# An antibody Fv against a Pseudomonas AraC regulator

## The starting interface

We began with an antibody Fv set against a mostly helical surface of an AraC transcriptional regulator from the Pseudomonas syringae group. Every structure and outcome here was computed, and none was measured.

The target, possibly one domain of the protein: MTLQSKGSQFSDLHAWINANLSSDLSVSSLADFMKMSERTFARKYSEINSFTPSKMVEQIRLEASRHMLVTSRTPLKTIAIQCGLGSEATFIRSFVKNYAVTPGEYRARFRSNTGS

The starting design: VH: QVQLQQSAAELARPGASVKMSCKASGYFYLFQTMHWVKQRPGQGLEWIGYIFMDISGAEYNQNFKDKTTLTADKSSSTAYMQLNSLTSEDSAVYYCARAFGLIRLQYWGQGTLVTVSA VL: DIVLTQSPASLAVSLGQRATISCRASESYTNSESSTLNWFQQTPGQPPKLLIYGTSDLASGVPARFSGSGSGTDFSLNIHPMEEDDTAMYFCQQSDFFSVTFGGGTKLEIK

In silico complex, binder last:
Amino acid sequence: MTLQSKGSQFSDLHAWINANLSSDLSVSSLADFMKMSERTFARKYSEINSFTPSKMVEQIRLEASRHMLVTSRTPLKTIAIQCGLGSEATFIRSFVKNYAVTPGEYRARFRSNTGS
Amino acid sequence: QVQLQQSAAELARPGASVKMSCKASGYFYLFQTMHWVKQRPGQGLEWIGYIFMDISGAEYNQNFKDKTTLTADKSSSTAYMQLNSLTSEDSAVYYCARAFGLIRLQYWGQGTLVTVSA
Amino acid sequence: DIVLTQSPASLAVSLGQRATISCRASESYTNSESSTLNWFQQTPGQPPKLLIYGTSDLASGVPARFSGSGSGTDFSLNIHPMEEDDTAMYFCQQSDFFSVTFGGGTKLEIK
């Protein structure tokens, strides 16, 4: 088994996370998906990916929200709920921390005007 | 692990164009922002711009806006930078870097050396 | 646009001693949510390596002898104790949504 093969074993997990953004994505839930103990899962995941599982979940949620900002007119409060990012205020804070811009400013800059 | 593999060194004449690549492997969907950075020999780092891999969008340093074109191929996880109208001032190493979010430049390619000479 | 001014441009430090590199931003980030600064190490012939992000957080695999501090417009990188492998160029970096800015760099070497 190569390292590349081990890396690909998490592809299904990441796809599942992305399909279940608003659900419970605790370390225990992720470990259950992988059919591992929490300890084994967290160690293997961090060793291979250089991130904790909780950091990865946060990033997947934020990237999904970034995409929704561009591809839809969905209100920020609804995006926060649908992506599992908590309150609108918490969503905005996390987004600014990772993108150095508010979700509203991001949308205004990059939302396609071709279909308008 | 995220790895960035850049294309081979380029030797070009003044006035020509070159196009270099940066291919990502690993969990590329988590790092949708690809930055490009210039470094002349013995000099500091100059930010060129970034491009999103998953949507239409790029931002350029004003000094490079007319010099460079950033593009991306999502299906191959490859970003491209084209340099136009080459002069000796364009002789440098060009790095790609993938950001965690927008601003934390976590992963760097090995660099592509461009040499412009008559 | 933020301009980052590093000092000193060059620094020689004896093994085991403390090295301090300063970075000053021309202005704080507006709205003061977080004005954060990153630090990079670069050895000759190698790409930059992230050392510190968010002013004071160590990047993965970076030894604890590296530390960052600062707020507002004034930031520093400290290396203690200085080791041979620390001979490199060091750059501070800050960004906003529209731009990324690097400091001019500091050459650090063994005295």

H: and L: mark the binder's heavy and light chains, and residues without a prefix belong to the target. Numbering runs sequentially along each chain and follows no antibody scheme.

The first heavy loop lay across His14, Phe51, Met56, Ile60 and Glu63. The second covered Val70, Tyr106 and Phe110 and formed salt bridges with Arg66 and Arg109. The third reached Phe51, Gln59, Asn98 and Tyr99, while the light chain met the stretch from Ala100 to Phe110. This was our first template, meaning the best design so far, on which each candidate was built.

## The first heavy loop and its surroundings

The first candidate, H:T33I/L:S35A, changed two small polar residues, neither in steady contact with the target. The binder bearing them was predicted to perform like the template, which we kept. The replacements found no lasting partners either, probably explaining the indifference, although H:Tyr29 traded packing on His14 for a hydrogen bond to Asn18.

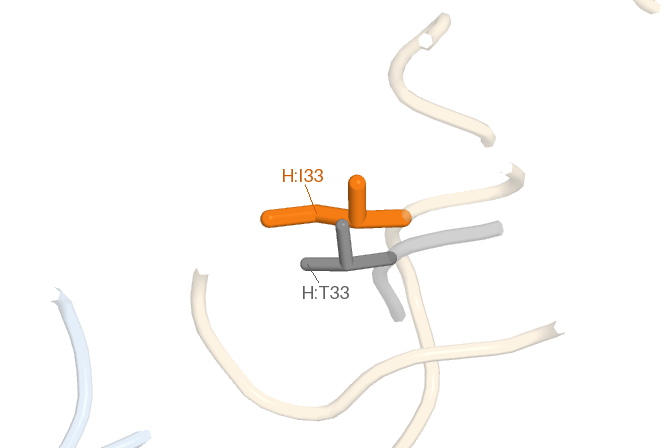
H:T33I, with the old side chain gray and the new one orange; target residues, blue in close-ups, are too distant to appear here. Only one of the repeated predictions is pictured each time, with dashes for its possible hydrogen bonds; some don't hold up in repeat predictions, and the text doesn't count them.

Next, H:F31Y added a hydroxyl to a ring that rested on Phe51. In this variant, predicted recognition of the target was poorer than in the template. The pose shifted, and the tyrosine lay against Glu63, Ala64 and His67, with a backbone hydrogen bond to Arg66. H:Tyr29 moved its packing from His14 to Met56, and H:Leu30 left Met56 and Ile60, a hydrophobic loss that may have outweighed the gains in this background.

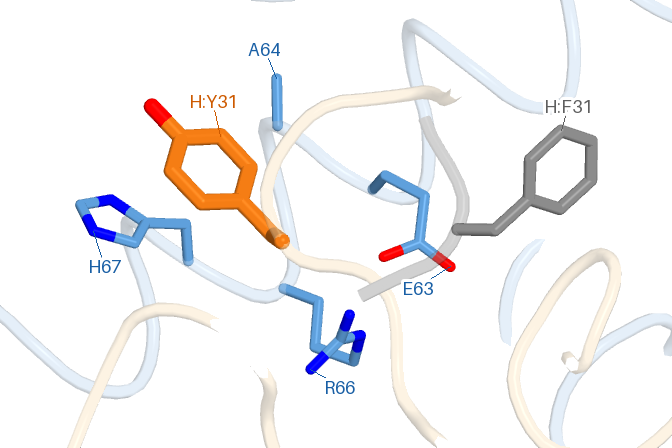
H:F31Y near Glu63, Ala64, Arg66 and His67, with the old binder laid onto the new pose.

H:Y27F/H:D54G altered a tyrosine lying on His14 and an aspartate that paired with Arg66 while sitting near the like-charged Glu63. Given these mutations, predicted binding dropped sharply. No reliable pose emerged. Losing the salt bridge was a plausible cause, but the two mutations could not be separated.

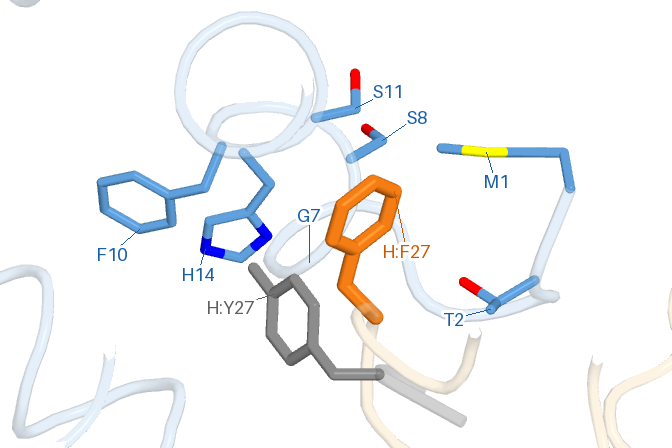
H:Y27F with nearby target residues including Ser8, Phe10, Ser11 and His14.

H:Q32E turned an amide resting against Glu63 into an acid. This binder was predicted to underperform the template by a wide margin, and it could not be placed with confidence. Since the side chain's shape hardly changed, repulsion from Glu63 was the likely reason.

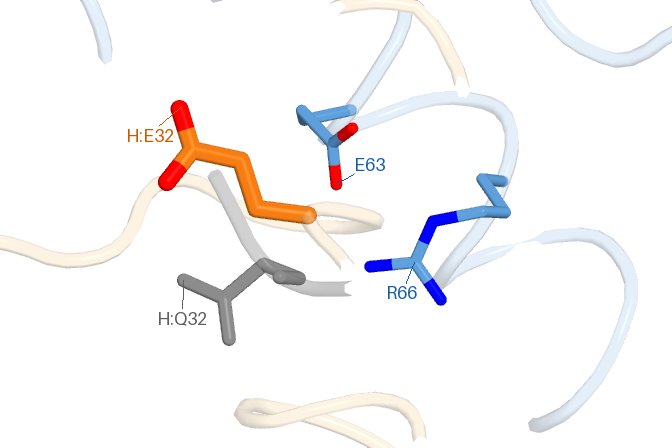
H:Q32E beside Glu63 and Arg66, with the variant laid onto the earlier pose.

## The third light loop and the first two heavy loops

H:T33I/L:F97G revisited the threonine that lacked steady contacts and removed a ring nestled against Val101, Tyr106, Arg109 and Phe110. In this variant, predicted recognition improved, and it became the template. H:Ile33 only grazed Arg66, Tyr99 and Tyr106, and L:Gly97 brushed Tyr99, Ala100 and Val101, so the contacts did not explain the gain. Perhaps shedding bulk let the loops settle, though neither mutation was tested alone.

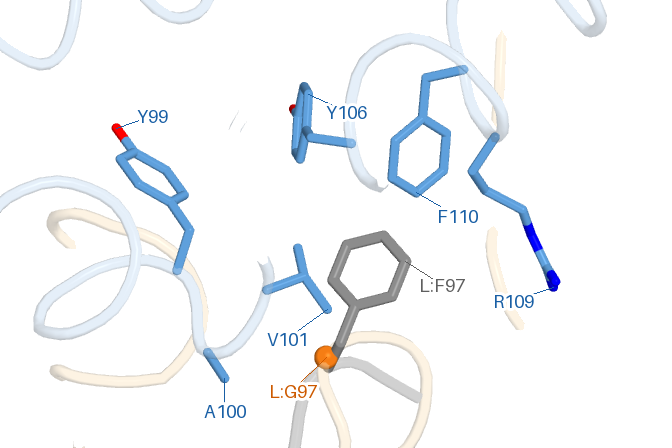
L:F97G amid Tyr99, Ala100, Val101, Tyr106, Arg109 and Phe110.

H:L30T shortened a leucine that now touched Met56, Gln59 and Ile60. With this mutation, computed binding stayed about level, and the template kept its leucine. The threonine met Gln59, Ile60 and Glu63, while H:Tyr27 picked up Ser11. Apparently this position did not require a large hydrophobic side chain.

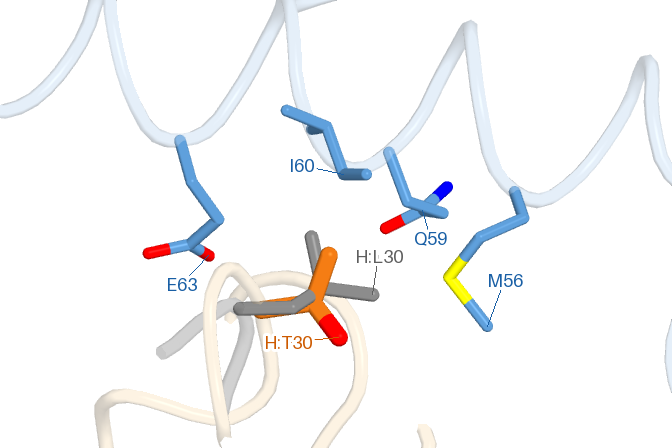
H:L30T beside Met56, Gln59, Ile60 and Glu63.

H:F31Y/H:S56G changed the ring on Phe51 again, along with a serine that touched Thr114. The binder bearing both was predicted to outperform the template, and replaced it. H:Tyr31 lay against Glu63, Ala64 and His67, while the glycine made no steady contact. H:Arg98 gained a salt bridge to Glu63, and H:Asp54 escaped that acid and hydrogen-bonded to His67. H:Arg104 exchanged Asn98 for Phe51, and H:Tyr50 left Phe110.

Better charge pairing may have driven the gain. Recall that the same tyrosine had lost on its own, so the glycine, the intervening mutations or both presumably made the difference.

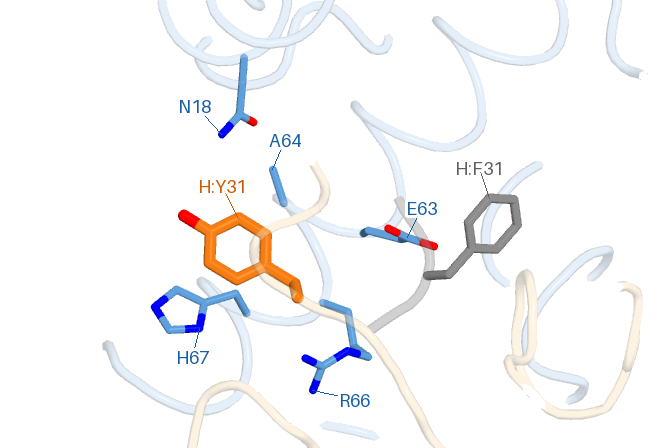
H:F31Y near Asn18, Glu63, Ala64, Arg66 and His67, with the old binder laid onto the new pose.

## Around Tyr99 and Ser50

In H:F28L/H:L102F, the old phenylalanine only skimmed His14, while the old leucine leaned on Tyr99 and shared a backbone hydrogen bond with Asn98. Predicted recognition in this variant was poorer than in the template. H:Phe102 preserved both interactions, H:Leu28 had no steady partner, and H:Asp54 lost its Arg66 salt bridge and its packing on His67. The cost may therefore have been indirect.

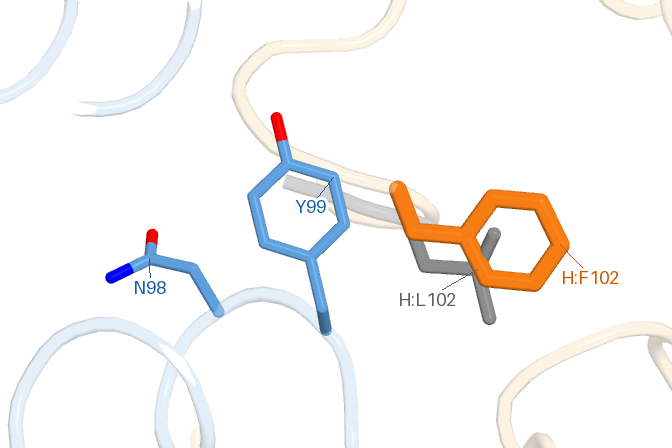
H:L102F beside Asn98 and Tyr99.

L:S60N/L:G97I replaced a serine that touched Ser50 and hydrogen-bonded to its backbone, plus the glycine that brushed Tyr99, Ala100 and Val101. Given this pair, modelled binding fell steeply. The pose moved, placing L:Asn60 on Asn49 and L:Ile97 against Arg66, Tyr99 and Tyr106. The salt bridges to Arg66 and Glu63 both disappeared. The branched isoleucine may have pushed the binder out of register, although the asparagine could have contributed.

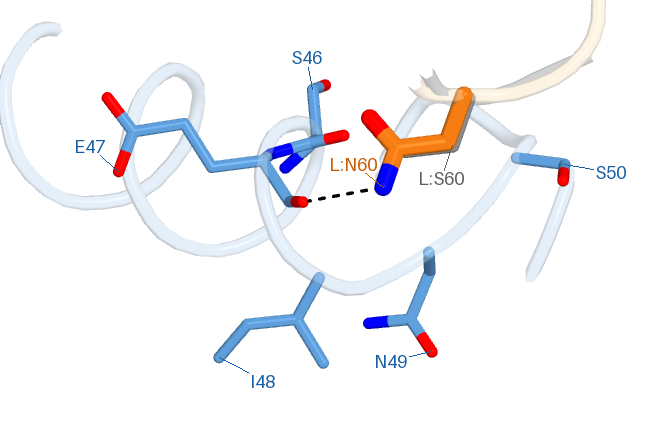
L:S60N near Ser46 through Ser50, with the old binder laid onto the new pose.

## The heavy loops, from His14 to Phe110

H:F52M exchanged a ring that contacted Arg66, Tyr106 and Phe110 for a flexible thioether. The binder bearing it outperformed the template in the predictions and was carried forward. Methionine retained Arg66 and Phe110 but gave up Tyr106. A slimmer hydrophobic chain probably fitted this spot more comfortably, even while touching less of it.

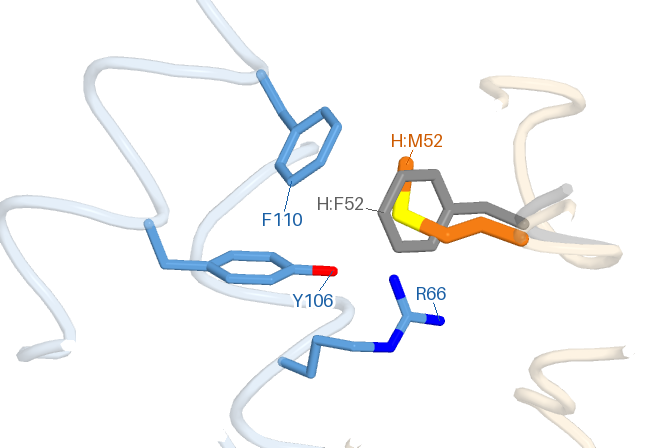
H:F52M among Arg66, Tyr106 and Phe110.

H:Y27W/H:Y31D replaced two tyrosines. H:Tyr27 touched His14 and Asn49, hydrogen-bonding to the latter, and H:Tyr31 covered Glu63, Ala64 and His67, with a backbone hydrogen bond to Arg66. In this variant, predicted recognition was far poorer than in the template. Tryptophan kept only His14, aspartate held nothing steadily, H:Met52 left Arg66, and the bridge from H:Arg98 to Glu63 broke. An acid near Glu63 was again a suspect, alongside the lost tyrosine contacts.

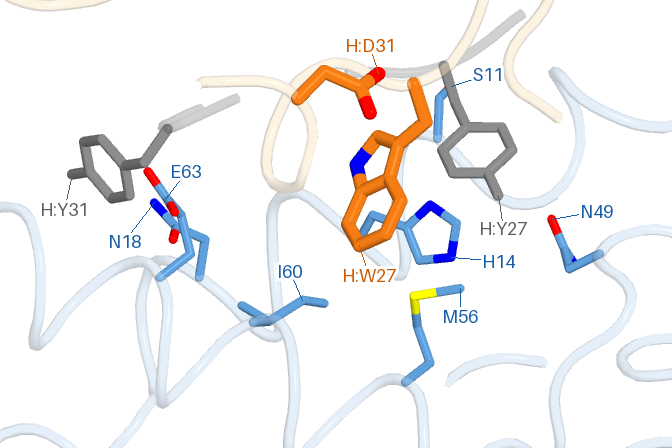
H:Y27W/H:Y31D with Ser11, His14, Asn18, Asn49, Met56, Ile60 and Glu63.

H:F28L/H:L102K changed the ring that now grazed Ser11 and His14, and the leucine at Asn98 and Tyr99. With these mutations, expected binding dropped. Lysine maintained the backbone bond and the packing, and H:Leu28 lightly touched Ser11, His14 and Asn18. The contacts offered no clear explanation, though partly burying a charge can be costly.

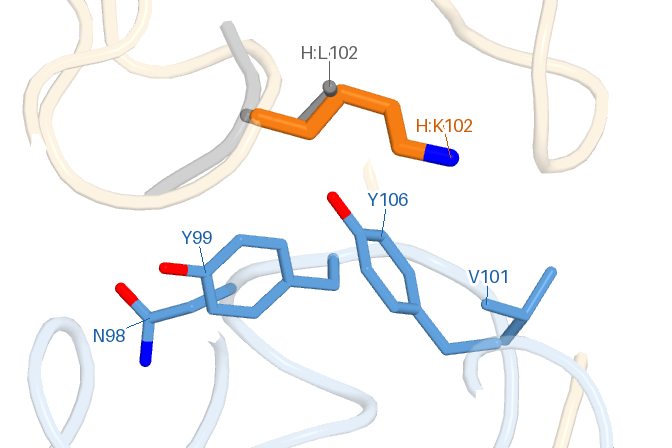
H:L102K near Asn98, Tyr99, Val101 and Tyr106.

H:F28L/H:A99G altered that same ring together with an alanine in faint contact with Glu63. This binder was predicted to underperform the template. H:Leu28 had no steady contact and the glycine still skimmed Glu63, while H:Tyr29 gained packing on Glu63 and H:Arg104 a hydrogen bond to Asn98. Those additions did not account for a loss. Every candidate containing H:F28L fared worse, hinting that the ring supported its loop, but that mutation was never isolated.

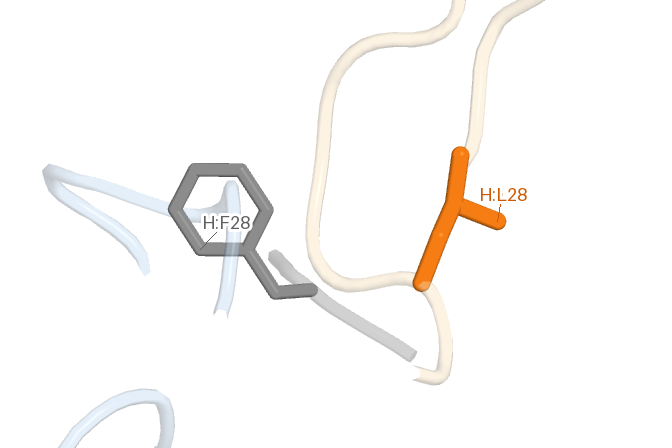
H:F28L, with no target residue near enough to be drawn.

H:D54Y/H:R104Y replaced the aspartate bonded to Arg66 and His67 and an arginine resting on Phe51. Given the two tyrosines, predicted binding dropped a long way. H:Tyr54 merely leaned on His67, while H:Tyr104 touched Phe51 and Gln59 and hydrogen-bonded to Asn98. New packing appeared at Ile60, Glu63 and Thr71, but H:Leu102 lost Asn98 and Tyr99, and H:Glu59 left Phe110. The extra packing seemingly could not repay a lost salt bridge and backbone bond.

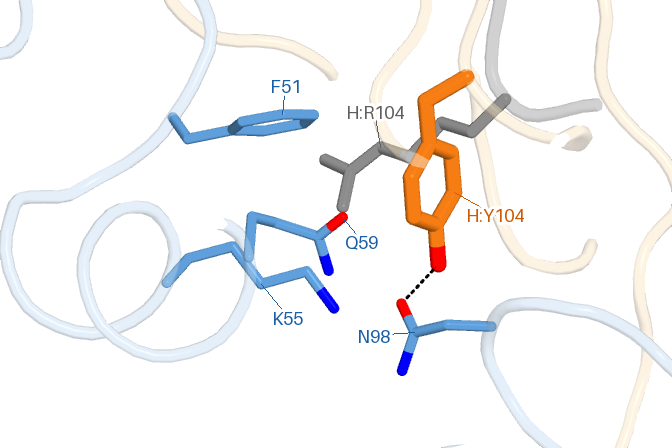
H:R104Y beside Phe51, Lys55, Gln59 and Asn98.

## The whole interface

The best design carried H:F31Y/H:T33I/H:F52M/H:S56G/L:F97G. It was predicted to bind far better than the starting design, with a confidently modelled interface.

Its sequence: VH: QVQLQQSAAELARPGASVKMSCKASGYFYLYQIMHWVKQRPGQGLEWIGYIMMDIGGAEYNQNFKDKTTLTADKSSSTAYMQLNSLTSEDSAVYYCARAFGLIRLQYWGQGTLVTVSA VL: DIVLTQSPASLAVSLGQRATISCRASESYTNSESSTLNWFQQTPGQPPKLLIYGTSDLASGVPARFSGSGSGTDFSLNIHPMEEDDTAMYFCQQSDGFSVTFGGGTKLEIK

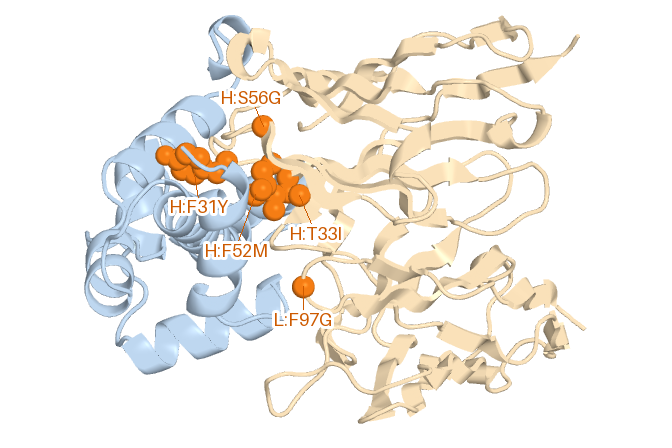
The final complex, with the target pale blue, the binder pale orange and side chains that differ from the start as orange spheres.

So what did this target want? The predictions favored matched charges: H:Asp54 with Arg66, H:Arg98 with Glu63, H:Glu59 with Arg109 and L:Asp57 with Lys97. Around these they favored aromatic rings, with H:Tyr27 at His14 and Asn49, H:Tyr29 on Met56 and Ile60, H:Phe100 on Phe51 and Gln59, and L:Phe98 on Val101, Arg109 and Phe110. H:Tyr31 suited the surface by His67, but was favored only in company with H:Gly56, H:Ile33 and L:Gly97.

They also preferred a flexible hydrophobic chain at H:52 and retained leucine at H:102, its backbone bonded to Asn98, while H:30 tolerated something smaller. They disfavored candidates that added acids near Glu63, removed H:Asp54 or H:Phe28, or combined renewed bulk at L:97 with the loss of L:Ser60. On this surface, preserving the charge pairs appeared to matter more than adding contact.